# Mutating an antibody against a loop of TusB

A methionine sits in a surface loop of the sulfurtransferase complex subunit TusB from Acinetobacter, offering a hydrophobic side chain between two aspartates. An antibody Fv is modelled against this site. All structures and binding effects here are computed predictions, not experimental findings.

Target: MSTLFLIQSDFAATPHILNKLQSLYMQDDFIILMGEAVQFITDAFLQTLNKIYLLETDCDTLMNLDIKNIEIIQYQDFAKLCIQHTRCISLK

Starting antibody: VH: QVQLVQSGAEVKKPGASVKVSCKASGYISSNLVMNWVRQAPGQGLEWMGWIRLKSGRTNYAQKVQGRVTMTADTSTSTAYMDLRSLRSDDTAVYYCARLYLGIRNDGGESISVWGQGTTVTVSS VL: DIVMTQTPLSLSVTPGQPASISCKSSQSLVFGPSINLLYWYLQKPGQPPQLLIYEASNRASGVPDRFSGSGSGTDFTLKISRVEAEDVGIYYCMQAYLKSVTFGQGTKVEIK

This is the structural model for those sequences.
């Protein structure tokens, strides 16, 4: 069973939240970065992961970045991920 | 490596439109964003906007907002820039460019790729 | 819009001498905790721009080590330790912070 993590922290809290995520993350867990947290996509831990999901509306700044381990999704795909996971943890 | 090849030079009258194409080839990220930048004779570089090829999401520079439309054909990996209501001060070389900002995930560096430029001349 | 201001706009240099170009942004270009989204380009005559420095201080592949970038936040500098004839052209700083891209006015570097 995999966990879906929703990273919804503001800019100031996100470094601490990513440390917390690293302690909770297990192989094959799903991660969605949202809002201001997307500014931390280059975090060393996040860049070790196979895939990180981002909503297109949250990642306009990423339109100028070539980051290999992201998948940009629409809101309907976000809803599908939320429905597919019985364990969702929001970190903020 | 990504390569960007643009359509040929255009001569237009004021009030007309121009559509410049930019075909991307080589290794292409599914998240490819294409920027359009122009340069009037003897002038600096002016960013016009970007388009994400996969989704068609765009952002335009304020100066050209309302006159520009950027589109993409994902089946051919081709971006298009359509500039309408041309004026003589739109005379410029138009570039498509991938403005790559990081190499964290790649080890190597494919950091910036520009098309060869398309000269558009607007004269009466 | 983020305004990028380069100084000087023109620079005439004796071969082998150093050159320094300043770029100032109207707001901080720091992305996340520490990445400055500031880039330096060289446009040689008749060519498209080519990247020299990415993220304020990293040399692009194939760029000689006489080129160096420094600075953070709003104040950035490109230095050429010994200018060579092949370095002639127009140098631009560029920001790619958030949703838009802005270039500085350009600095023309030429040999005396």
């Amino acid at each position: 069973m995999s966990t879906l993590f929703l990273i919804q922290s503001d800019f100031a809290a996100t470094p601490h939240i990513l440390n917390k995520l690293q302690s909770l993350y297990m192989q094959d867990d799903f991660i969605i970065l949202m809002g201001e947290a997307v500014q931390f996509i280059t975090d060393a831990f996040l860049q070790t992961l196979n895939k990180i999901y981002l909503l297109e509306t949250d990642c306009d700044t990423l339109m100028n970045l070539d980051i290999k381990n992201i998948e940009i999704i629409q809101y309907q795909d976000f809803a599908k991920l939320c429905i597919q996971h019985t364990r969702c943890i929001s970190l903020k | 490596q990504v390569q960007l090849v643009q359509s040929g030079a255009e001569v237009k009258k004021p009030g007309a439109s121009v559509k410049v194409s930019c075909k991307a080839s080589g290794y292409i990220s599914s998240n490819l964003v294409m920027n359009w930048v122009r340069q009037a004779p003897g002038q600096g570089l002016e960013w016009m906007g970007w388009i994400r090829l996969k989704s068609g999401r765009t952002n335009y520079a304020q100066k050209v907002q309302g006159r520009v439309t950027m589109t993409a054909d994902t089946s051919t990996s081709t971006a298009y820039m359509d500039l309408r209501s041309l004026r003589s001060d739109d005379t410029a070389v138009y570039y498509c460019a991938r403005l790559y900002l990081g190499i964290r995930n790649d080890g190597g560096e494919s950091i910036s790729v520009w098309g060869q430029g398309t000269t558009v001349t607007v004269s009466s | 819009d983020i305004v990028m201001t380069q100084t000087p706009l023109s620079l005439s240099v004796t071969p082998g001498q150093p050159a320094s170009i300043s770029c100032k942004s109207s707001q901080s270009l720091v992305f996340g905790p520490s990445i400055n989204l500031l880039y330096w380009y060289l446009q040689k005559p008749g060519q498209p721009p080519q990247l020299l420095i990415y993220e304020a201080s990293n040399r692009a592949s194939g760029v000689p080590d006489r080129f160096s970038g420094s600075g953070s936040g709003t104040d950035f500098t490109l230095k050429i330790s010994r200018v060579e004839a092949e370095d002639v052209g127009i140098y631009y700083c560029m920001q790619a912070y958030l949703k838009s891209v802005t270039f500085g006015q350009g600095t023309k570097v030429e040999i005396k």

Numbering is sequential along each chain. Antibody residues are marked HC (heavy chain) or LC (light chain), and unmarked residues are the target's. Each variant builds on the running best, initially the starting antibody, and its mutations are dropped unless stated otherwise.

## HC L101M, G102A; LC P33I, K99F

HC L101 rests against N64 and L65, while HC G102 grazes L65 and D66. LC P33 touches F40, and LC K99 forms a salt bridge with D60. Predicted affinity after these mutations stands below that of the running best. LC F99 cannot pair with D60's charge, and HC N35 loses its hydrogen bond to N64. Either loss may contribute.

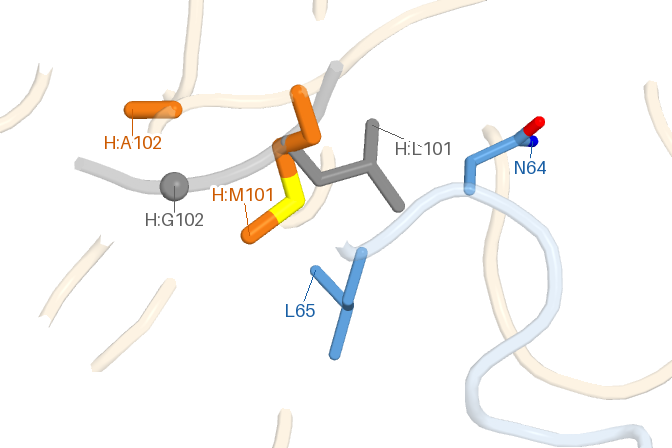
HC L101M and G102A beside N64 and L65, with old side chains gray, new ones orange and target residues blue. In every panel, a dashed line is a polar contact in that particular model; the description keeps to bonds found in a majority of the models.

## HC V33Y, R52L

HC V33 and HC R52 both lean on M63, and the arginine also meets I72. The prediction is that this pair reduces binding. HC Y33 hydrogen-bonds to D60, but HC L52 only brushes E56 and HC R98 loses its salt bridge to D66, which may outweigh the gain.

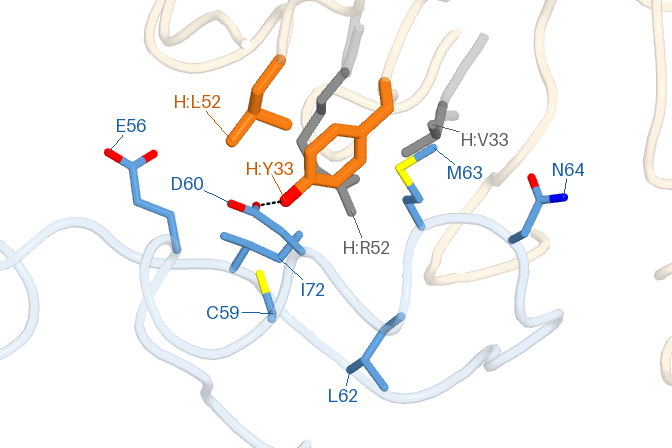
HC V33Y and R52L with E56, D60, M63 and I72.

## HC Y100E, R104W; LC G32A, I35T

HC Y100 contacts D66, HC R104 contacts Q47, LC G32 skims F11 and Q39, and LC I35 meets T42. If you make these mutations, predicted binding drops sharply. No reliable pose emerges, though a glutamate near D66 could be repelled.

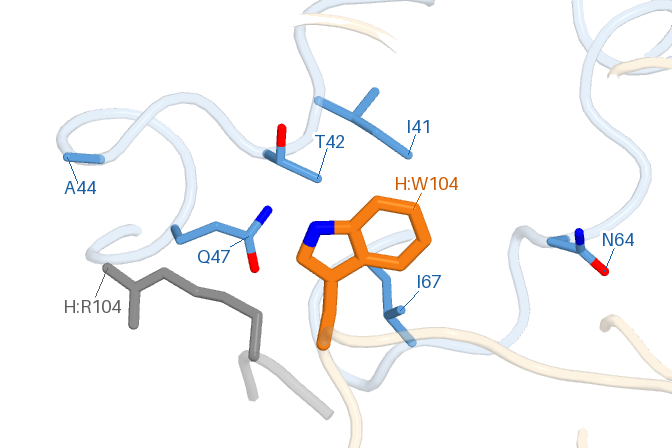
HC R104W with T42, Q47 and I67.

## HC R52S, D106L

HC R52 lies against M63 and I72, and HC D106 against K68. Computed affinity stands about level with that of the running best. HC S52 hydrogen-bonds to E56 and HC L106 meets Q47 and I67, perhaps offsetting the lost salt bridge between HC R98 and D66.

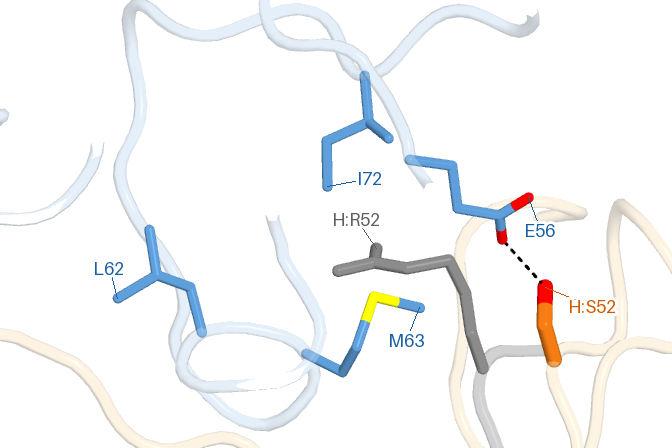
HC R52S with E56, M63 and I72.

## HC Y100P; LC K99Y

HC Y100 sits against D66, and LC K99 pairs with D60. This variant is predicted to reduce binding greatly. Its placement is too uncertain to assign contacts, but proline may distort CDR-H3, and tyrosine lacks lysine's charge.

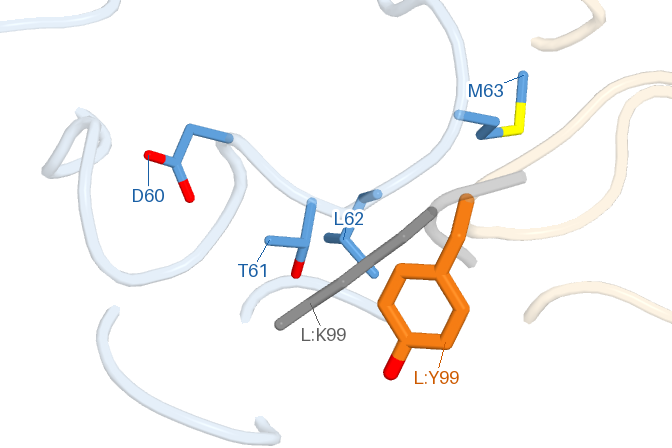
LC K99Y with D60 through M63.

## HC R57Y; LC F31I, P33W, K99T

HC R57 and LC K99 both pair with D60. LC F31 nestles among Q39, I41, L62 and L65, and LC P33 touches F40. With these mutations, modelled binding falls steeply and no dependable pose remains. Removing D60's positive partners while reshaping CDR-L1 may be too disruptive.

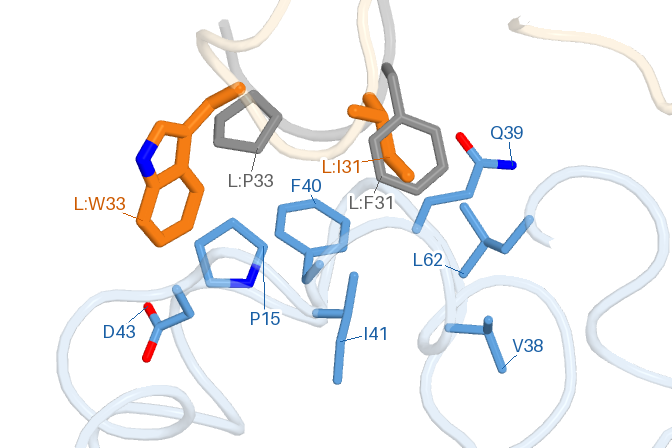
LC F31I and P33W with Q39, F40, I41 and L62.

## HC W50F; LC G32R

HC W50 covers D60 and M63, while LC G32 lies just within reach of F11 and Q39. Expected affinity stands far below that of the running best. The pose is unresolved, so crowding where arginine replaces glycine is only a guess.

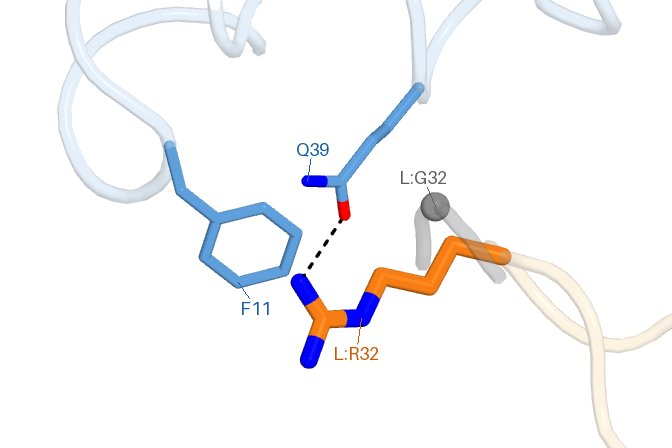
LC G32R with F11 and Q39.

## HC L101Y; LC P33F

HC L101 contacts N64 and L65, and LC P33 contacts F40. The prediction is weaker binding. LC F33 still meets F40, but HC Y101 finds no lasting contact and HC N35 lets go of N64. An aromatic ring may fit the leucine's place poorly.

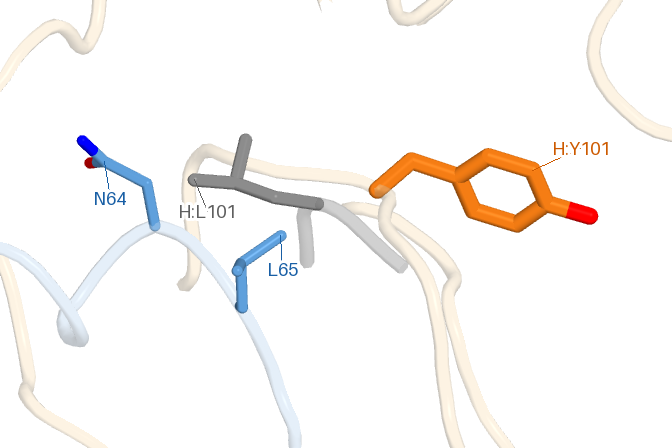
HC L101Y with N64 and L65.

## HC R52K, Y100R

HC R52 touches M63 and I72, and HC Y100 touches D66. If you mutate both, predicted binding goes far down. No trustworthy pose explains why, but adding a positive charge near D66 appears insufficient.

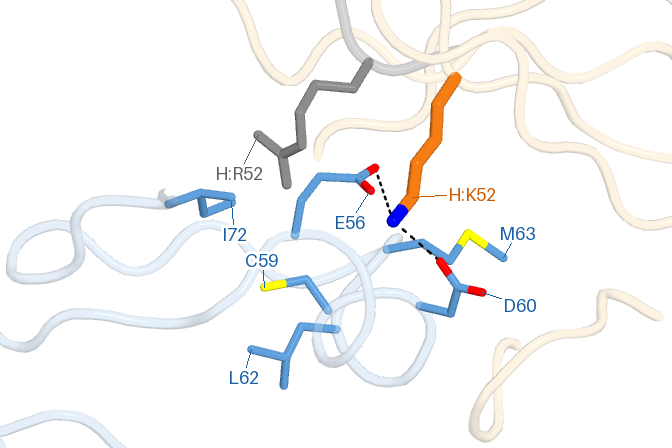
HC R52K with E56, D60, M63 and I72.

## HC W50N, G102R

HC W50 lies over D60 and M63, while HC G102 hardly reaches L65 and D66. Predicted affinity stands above that of the running best, and both mutations carry forward.

The pose shifts. HC N50 hydrogen-bonds to N64 as HC N35 releases it, and HC V33 leaves M63 to bond with D66 through its backbone. HC R102 lies against T42 and I67 and makes backbone-to-backbone hydrogen bonds with D66 and K68. A loop leaves backbone groups free for such pairing, which may explain the gain, though neither mutation is tested alone.

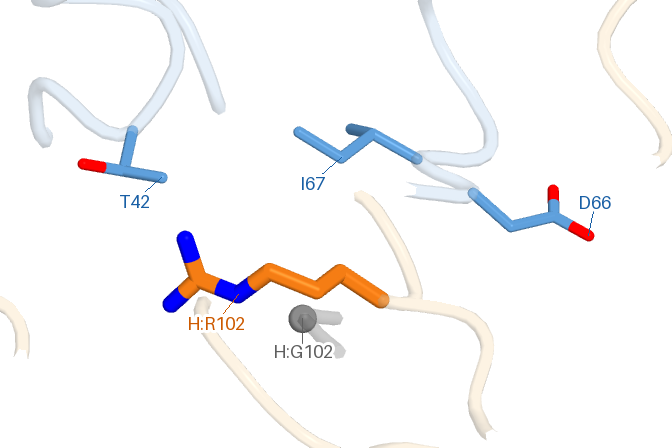
HC G102R with T42, D66 and I67, the old antibody overlaid on the new pose.

## HC R104K; LC F31L, I35V, L98G

HC R104 now engages T48, L49, N50 and N69. LC F31 contacts Q39, I41, T61, L62 and L65, and LC I35 grazes T42. LC L98 touches T61 and bonds to N64 through its backbone. The prediction is enhanced binding, making this the running best.

HC K104 has no stable contact, LC L31 keeps Q39 and L62, LC V35 still grazes T42, and LC G98 retains the backbone bond. New hydrogen bonds join HC N59 to N64 and the backbones of LC G32 and Q39. Smaller side chains may let the surfaces settle closer.

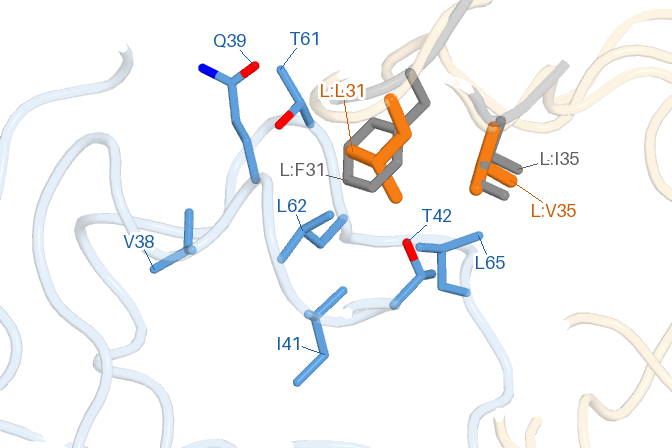
LC F31L and I35V with Q39, T42, L62 and L65.

## HC R57Q; LC S100M

In this pose HC R57 forms a salt bridge with E56, and LC S100 brushes N64. If you make both mutations, computed binding goes up, and the variant becomes the running best. Both new side chains touch the target only lightly. The benefit may be indirect, since HC Y100 gains a hydrogen bond to the N64 backbone and LC V35 settles onto T42.

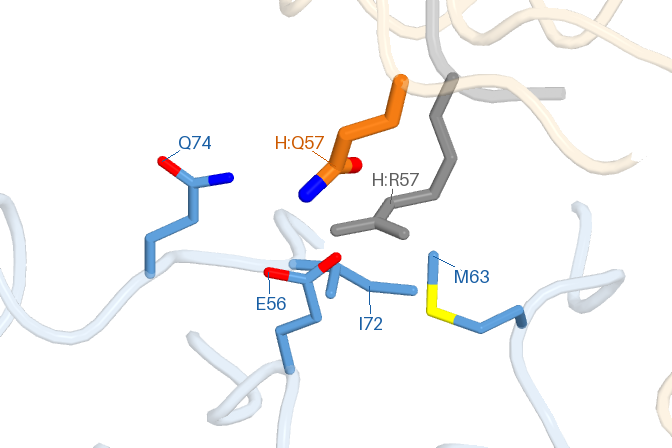
HC R57Q with E56, M63 and I72.

## HC Q57R, L101F

HC Q57 skims E56, M63 and I72, while HC L101 now lies along D66, I67 and K68. Modelled affinity stands below that of the running best. HC R57 pairs with D60, but HC F101 keeps only D66, and HC R52 loses its bonds to the M63 and L65 backbone. A looser hold on the loop may be responsible.

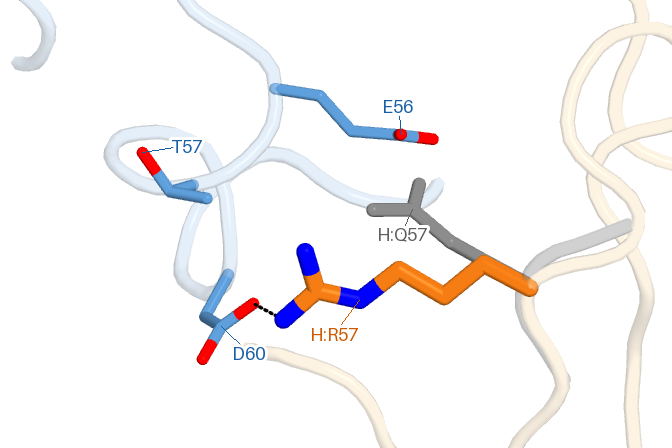
HC Q57R with E56, T57 and D60, the old antibody overlaid on the new pose.

## HC S29Y, Q57R

HC S29 has no persistent contact, and HC Q57 lightly meets E56, M63 and I72. This pair is predicted to reduce binding. HC Y29 hydrogen-bonds to D66 and HC R57 pairs with E56, so the contacts do not explain the decline. Alongside the preceding variants, it suggests glutamine suits this pose better than arginine.

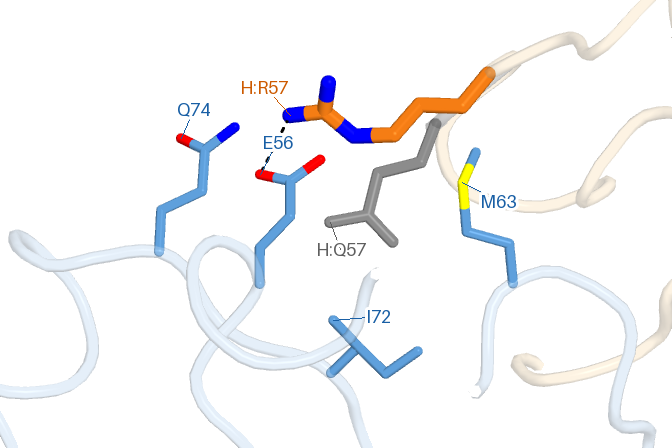
HC Q57R with E56, M63 and I72.

## HC K54R, Y100L

HC K54 pairs with E71 close to the like-charged K51, and HC Y100 bonds to the N64 backbone. If you replace them, expected binding falls heavily. HC R54 keeps the salt bridge. HC L100 touches N64 and L65 without the hydrogen bond, and the bonds from HC N59 to N64 and HC R102 to K68 disappear. The tyrosine's loss is the likelier cause, although it is not isolated.

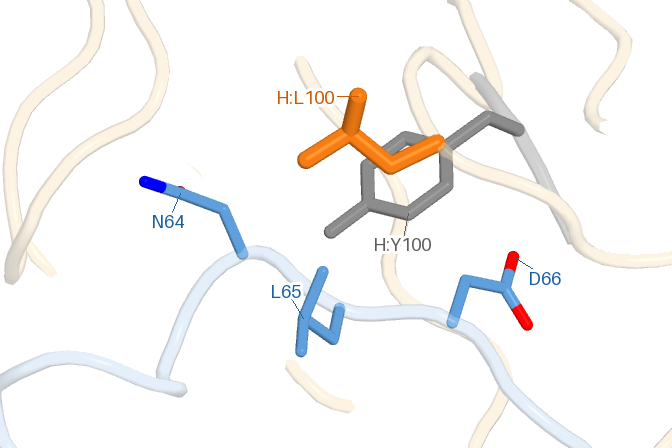
HC Y100L with N64, L65 and D66.

## LC P33I, G98S

LC P33 rests on F40, and the LC G98 backbone bonds to N64. Predicted affinity stands far below that of the running best. Both contacts survive, yet HC K54 loses its salt bridge to E71 and HC N59 its bond to N64. Proline and glycine strongly influence loop shape, so replacing them may disturb distant contacts.

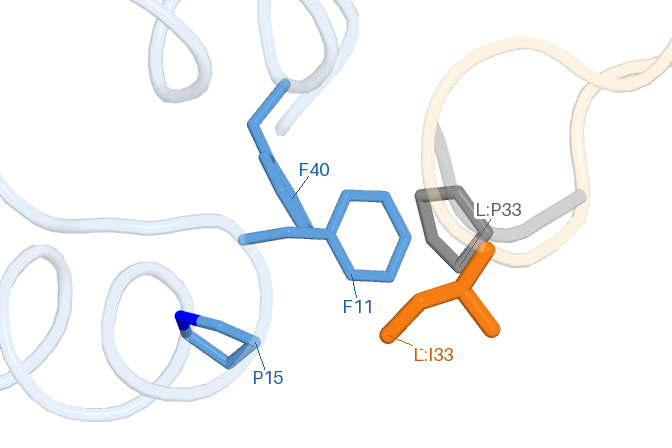
LC P33I with F11, P15 and F40.

## What this target wants

The overall best carries HC W50N, R57Q, G102R and R104K with LC F31L, I35V, L98G and S100M. It is predicted to bind far better than the start, with a confidently modelled interface.

Final antibody: VH: QVQLVQSGAEVKKPGASVKVSCKASGYISSNLVMNWVRQAPGQGLEWMGNIRLKSGQTNYAQKVQGRVTMTADTSTSTAYMDLRSLRSDDTAVYYCARLYLRIKNDGGESISVWGQGTTVTVSS VL: DIVMTQTPLSLSVTPGQPASISCKSSQSLVLGPSVNLLYWYLQKPGQPPQLLIYEASNRASGVPDRFSGSGSGTDFTLKISRVEAEDVGIYYCMQAYGKMVTFGQGTKVEIK

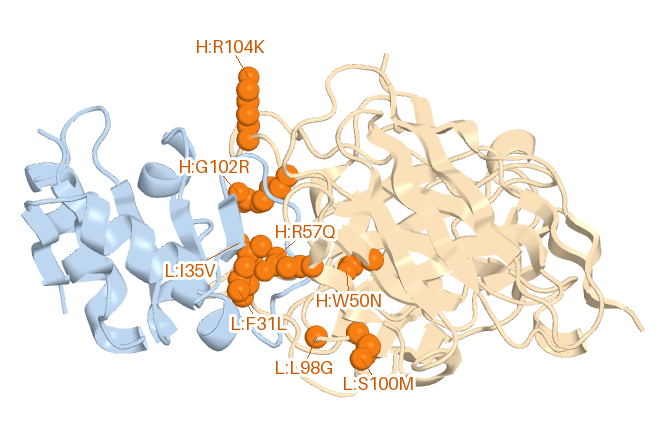
The final complex, with the target pale blue, the antibody pale orange and mutated side chains as orange spheres.

The predictions favor hydrogen bonding along the loop from N64 to K68. N64 takes the amides of HC N50 and N59, a bond from HC Y100, and the backbones of LC G98 and K99. Positive side chains suit HC R98 opposite D66 and HC K54 opposite E71. HC R52 and R102 hold the loop's backbone, with the aliphatic HC L101 alongside. Near Q39, F40 and T42, the favored residues are compact: LC L31, G32, P33 and V35.

The predictions discourage replacing HC Y100 or L101 and enlarging LC G32 or P33. Every variant that does so fares worse, though always with other mutations present. Nor do they reward a peripheral salt bridge for its own sake, as HC R57 illustrates in the shifted pose.